# Fitting a nanobody to glycine cleavage system H protein

The nanobody covered a patch of glycine cleavage system H protein made of beta strands, their adjoining loops and one side of a helix. This surface mixed acidic side chains, hydrophobic groups and exposed backbone.

Target sequence: MLKFTAEHEWLKFEGDIATVGITSHAAEQLGDLVFVELPEVGATFAKDGDAATVESVKAASDVYCPLDGEVVEINQAIVDDPSLVNSDPQGAGWFFKLKLSNAADAETLLDEAAYKELIA

Starting nanobody: EVQLVESGGGLVQPGGSLRLSCAASGFTFSDYHMSWVRQAPGKGLEWIGVIRKSGKAYYNPSLKSLVTISRDNSKNTLYLQMNSLRAEDTATYYCARIPRSPRGGFHIGEKIWGQGTTVTVSS

All structures and binding effects here were predicted, not measured, and could be mistaken. Residues are numbered sequentially along each chain, without an antibody numbering scheme. Each mutant was built on and compared with the current lead, initially the starting nanobody.

## The CDR2 face and the flanks of CDR3

Changing Tyr58 to Leu and Pro99 to Gly was predicted to be strongly deleterious. In CDR2, Tyr58 had rested against target Phe35 and Glu37 and hydrogen-bonded to the latter, while Pro99 in CDR3 had touched target Ala60. The mutant could not be placed reliably. Losing the tyrosine's ring and hydroxyl, loosening CDR3 with glycine, or both could have been responsible.

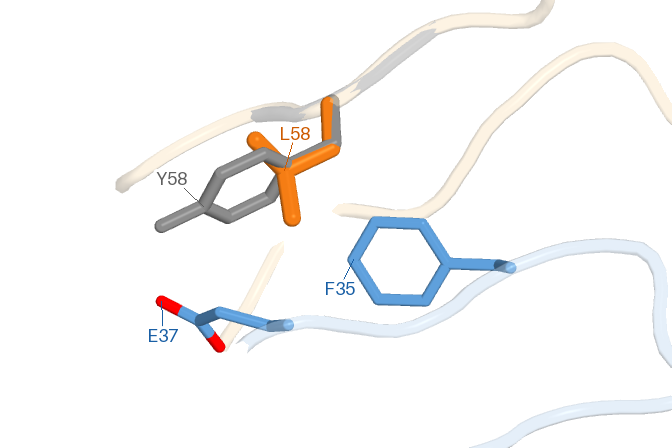
Tyr58 to Leu, overlaid on the earlier pose, with the old side chain gray, the new one orange, and target Phe35 and Glu37 blue. The close-ups each come from a single predicted structure, whose polar contacts are dashed; the text follows the consensus of the predictions, so the two can differ.

Pairing His107 to Ala with Lys111 to Asp in CDR3 was also predicted to be strongly deleterious. Lys111 had formed a salt bridge with target Glu55 and hydrogen bonds to the backbone of target Ser56, Val57 and Lys58. His107 had bonded to target Ser61 through its own backbone. No dependable pose emerged. A negative charge beside target Glu55 was a plausible cause, although the two substitutions were not separated.

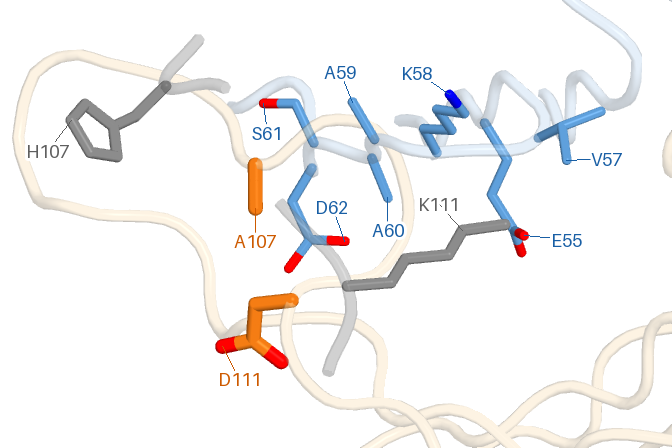
Lys111 to Asp and His107 to Ala, overlaid on the earlier pose beside target Glu55 and Val57 through Asp62.

Glu110 to Gly was predicted to be neutral. This CDR3 glutamate had only brushed target Lys58 and Ala59, so there was probably little to lose. Elsewhere, binder Arg52 shifted its packing from target Glu37 to Thr53. The substitution was not kept.

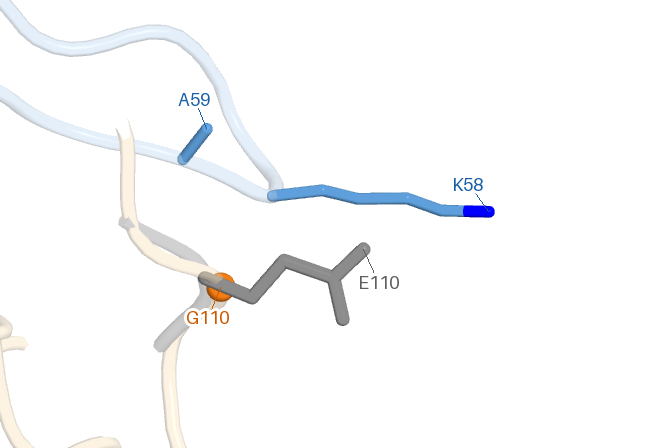
Glu110 to Gly beside target Lys58 and Ala59.

## CDR3 along the target's strands

For Ile98 to Tyr together with Ser101 to Tyr, the predicted effect was deleterious. Where Ile98 had made only glancing contact, Tyr98 lay against target Thr53, Glu55 and Ala60 and hydrogen-bonded to Glu55. Tyr101, however, lost the serine's hydrogen bonds to target Asp62 and Tyr64. That loss may have outweighed any gain at position 98.

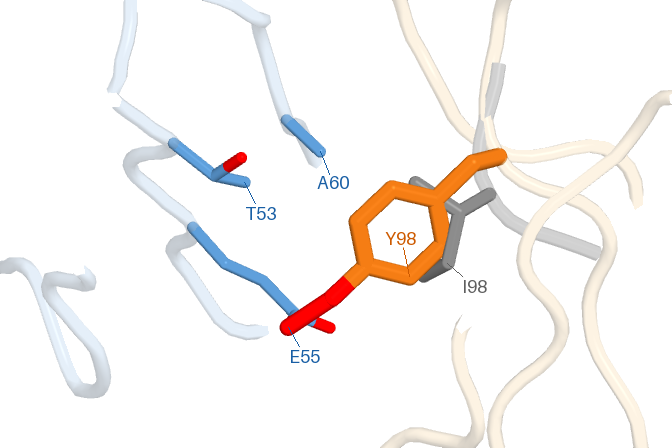
Ile98 to Tyr beside target Thr53, Glu55 and Ala60.

The Pro102 to Glu mutant came out neutral in the prediction and was not retained. The proline's backbone had hydrogen-bonded to target Tyr64, whereas glutamate made no persistent contact. That bond appeared dispensable in this design.

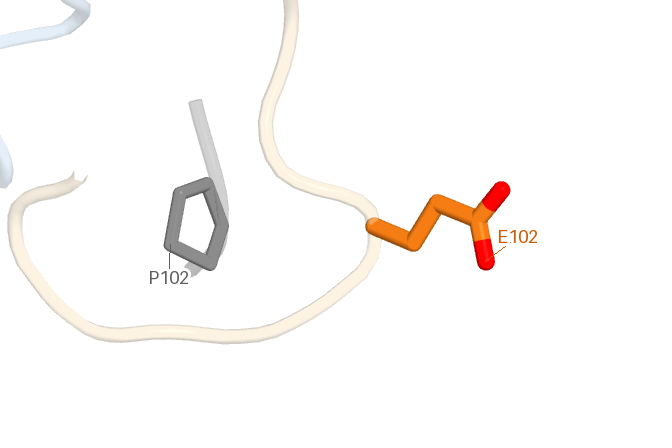
Pro102 to Glu, with the old binder overlaid on the new pose and no target residue near enough to draw.

## Around the target's acidic side chains

Combining Arg52 to Leu with Arg103 to Lys was predicted to be deleterious. Arg52 in CDR2 had formed a salt bridge with target Glu37, and Arg103 in CDR3 had leaned against target Tyr64. The mutant's placement was uncertain. Leucine removed a charge while lysine preserved one, making position 52 the likelier cause, though this pair could not establish it.

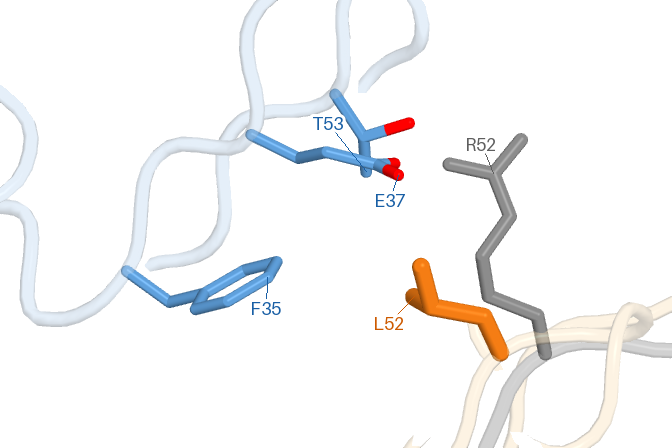
Arg52 to Leu near target Phe35, Glu37 and Thr53.

On its own, Arg52 to Gly was predicted to be strongly deleterious. Glycine removed both the charge and the long side chain that had met target Glu37, and no convincing complex was modelled. A change at this position alone was thus enough to upset the predicted interface.

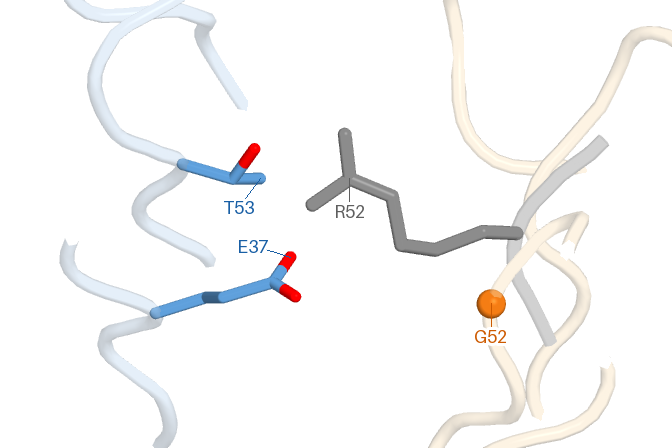
Arg52 to Gly near target Glu37 and Thr53.

Lys111 to Thr had a deleterious predicted effect. The pose was again unreliable, but a short, uncharged threonine could not reproduce the salt bridge to target Glu55 and would struggle to reach the neighbouring backbone. Lysine's length and charge probably both suited this site.

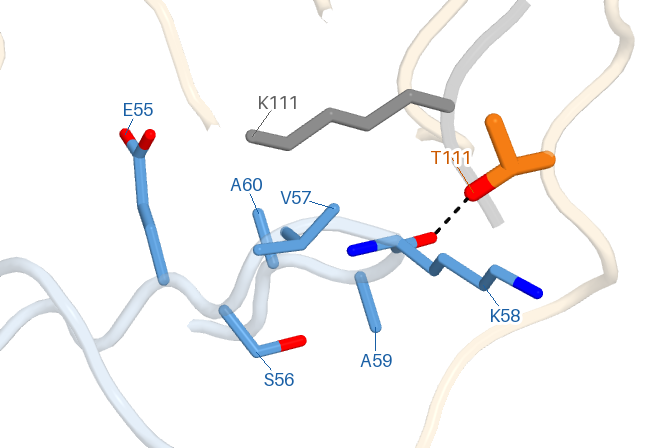
Lys111 to Thr beside target Glu55 through Ala60.

The prediction for Arg52 to Phe was deleterious too. Phenylalanine supplied bulk but no charge to pair with target Glu37, and its contacts could not be assigned with confidence. Taken with the leucine and glycine mutants, this suggested a need for a long, positive side chain.

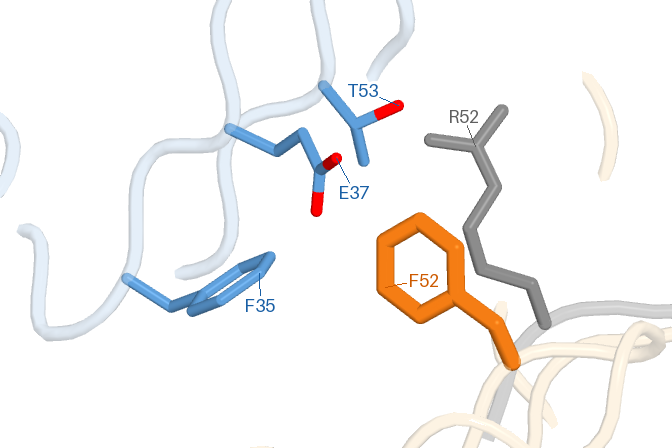
Arg52 to Phe near target Phe35, Glu37 and Thr53.

A mutant carrying Tyr58 to Ala and Gly104 to Leu was predicted to be deleterious. Alanine removed the ring and hydroxyl that had engaged target Phe35 and Glu37. Gly104 had only skimmed target Glu7, Asp48 and Tyr64, but leucine might have crowded or reshaped CDR3. Without a trustworthy pose or single mutants, the cause stayed open, and the starting nanobody remained the current lead.

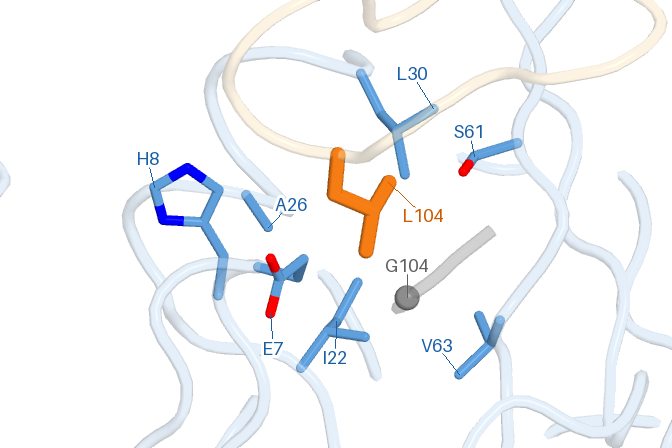
Gly104 to Leu, overlaid on the earlier pose near target residues including Glu7, His8, Leu30 and Val63.

## The CDR3 tip and the target's helix

Gly105 to Ser was predicted to be beneficial, and this mutant became the current lead. Like the glycine, Ser105 only grazed target Glu7, Asp62 and Tyr64. Nearby, however, new hydrogen bonds ran from the backbone of binder Ser101 to target Asp62 and from that of binder Phe106 to target Glu7, while framework Trp47 lost its packing against target Glu55. Serine is less flexible than glycine and may have steadied the loop in a useful shape.

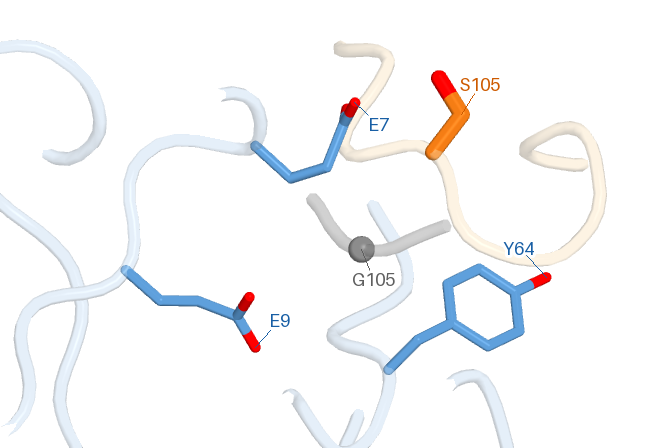
Gly105 to Ser near target Glu7, Glu9 and Tyr64.

Adding Arg103 to Lys and Gly109 to Leu was predicted to be neutral, and neither was kept. In the current lead, Arg103 lay against target Asp48, whereas Lys103 made only faint contact with target Tyr64. Leu109 preserved the glycine's backbone hydrogen bond with target Ala60. Such a bond needs no particular side chain, which may explain the tolerance.

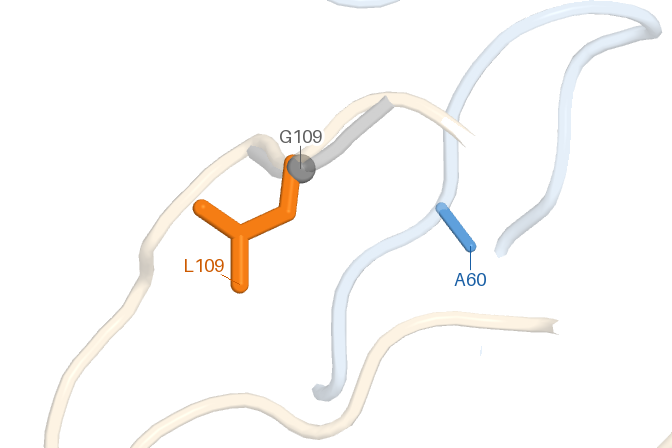
Gly109 to Leu beside target Ala60.

Shortening Ile108 to Val was predicted to be beneficial, and it joined Ser105 in the current lead. Both side chains sat against Gln29 and Leu30 of the target's helix. The smaller branched group may have fitted more comfortably, but the unchanged contacts did not explain the gain.

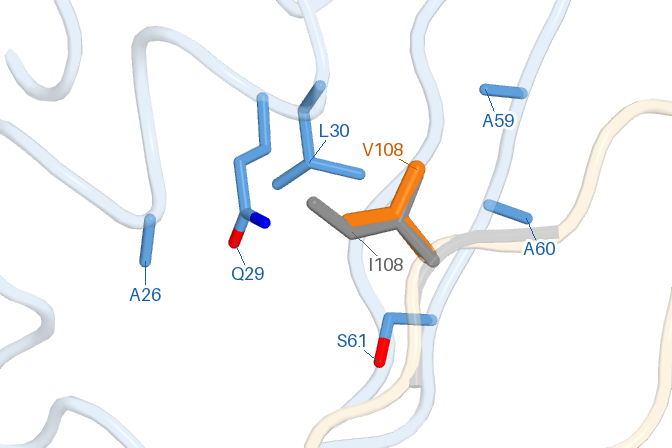
Ile108 to Val among target Ala26, Gln29, Leu30 and Ala59 through Ser61.

## CDR3 around target Ser61 to Tyr64

Ser101 to Tyr, this time alone, was predicted to be strongly deleterious. Serine had hydrogen-bonded to target Ser61, Asp62 and Tyr64 using its side chain and backbone, while tyrosine only brushed Tyr64. Binder Phe106 also lost contact with target Leu30 and Ser61. The ring was probably too large for this close polar fit and displaced the neighbouring part of the loop.

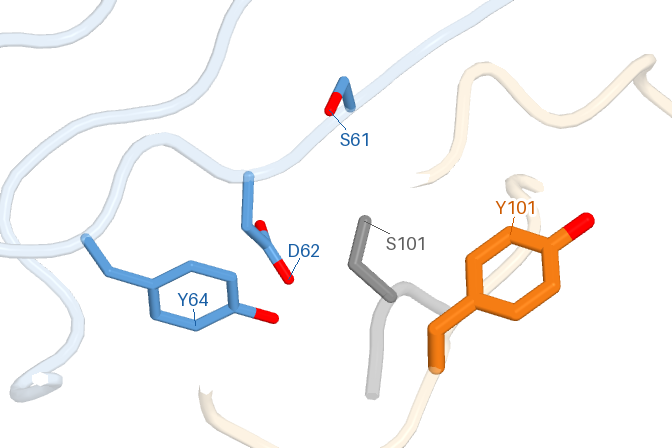
Ser101 to Tyr beside target Ser61, Asp62 and Tyr64.

Together, Ile98 to Val and His107 to Arg were predicted to be beneficial, and both entered the current lead. Val98 settled against target Glu55, which isoleucine had scarcely reached, and Arg107 kept the backbone hydrogen bond to target Ser61. Framework Val37 gained contact with target Val57, while binder Trp47 lost its hydrogen bond to target Glu55 and binder Tyr58 its packing against target Glu37. Repacking or extra positive charge near an acidic surface might have helped, but Arg107 showed no salt bridge, and neither substitution was tested alone.

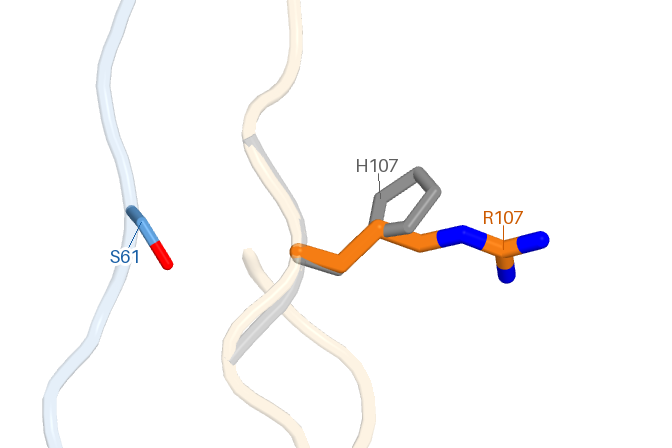
His107 to Arg beside target Ser61.

The predicted effect of Phe106 to Val was strongly deleterious. Phenylalanine had nestled among target Glu7, His8, Ala26, Leu30, Ser61 and Val63, whereas valine kept only a light touch on His8. Valine was apparently too short to fill this largely hydrophobic pocket, and a new salt bridge from binder Arg103 to target Asp50 did not compensate.

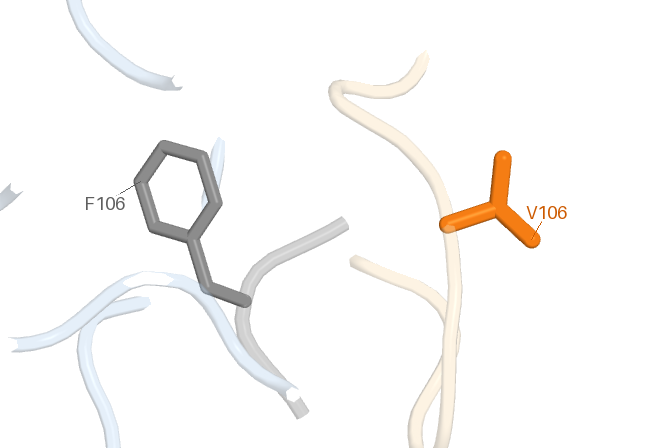
Phe106 to Val, with the old binder overlaid on the new pose and no target residue near enough to draw.

Pro102 to Leu was predicted to be strongly deleterious as well. The backbone bond to target Tyr64 disappeared, as it had with the neutral glutamate substitution, so that loss alone was a poor explanation. This mutant also lost the backbone bonds that had arrived with Ser105, plus a salt bridge between binder Arg52 and target Glu55. Leucine may have disturbed the loop in a way glutamate did not, or the revised loop may have depended more on proline.

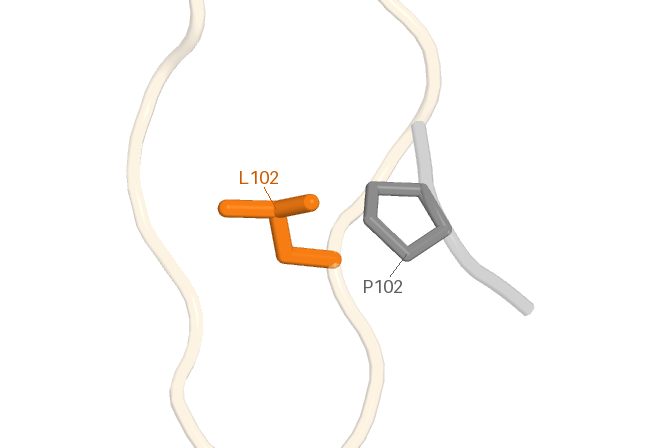
Pro102 to Leu, with no target residue near enough to draw.

## The interface as a whole

The best design carried Ile98 to Val, Gly105 to Ser, His107 to Arg and Ile108 to Val, all in CDR3. Together they were predicted to be strongly beneficial relative to the start, and the interface was modelled with confidence.

Final nanobody: EVQLVESGGGLVQPGGSLRLSCAASGFTFSDYHMSWVRQAPGKGLEWIGVIRKSGKAYYNPSLKSLVTISRDNSKNTLYLQMNSLRAEDTATYYCARVPRSPRGSFRVGEKIWGQGTTVTVSS

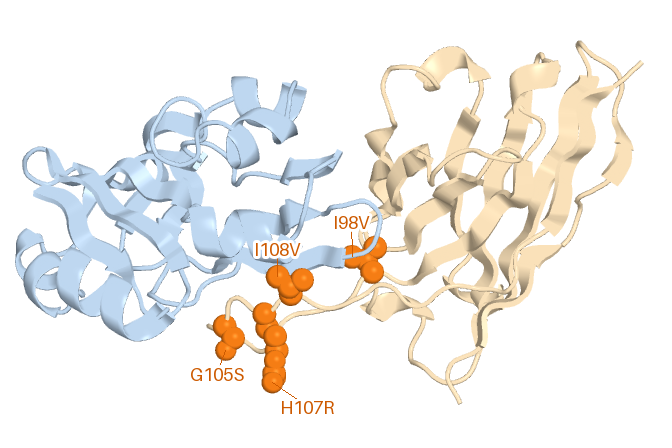
The final complex, with the target pale blue, the binder pale orange and the side chains that differ from the start as orange spheres.

The predictions favored a large aromatic anchor, Phe106, in the pocket beside the target's helix. They also favored long, positive side chains facing the acidic strands, with Arg52 reaching target Glu37 and Glu55, and Lys111 engaging target Glu55 and the adjoining backbone. A small, polar Ser101 suited the strand around target Asp62. Binder Trp47, Val50 and Tyr58 covered target Phe35, and framework Val37, Leu45 and Trp113 surrounded target Val57, although of these only Tyr58 was varied, and never alone.

Predicted gains came around these anchors, from serine at 105, valine at 108, and Val98 paired with Arg107. Positions 103, 109 and 110 tolerated at least one replacement. The changes to avoid, according to the predictions, were removing the positive charge at 52 or 111, shrinking 106, putting a bulky ring at 101, and placing leucine at 102 in the revised loop.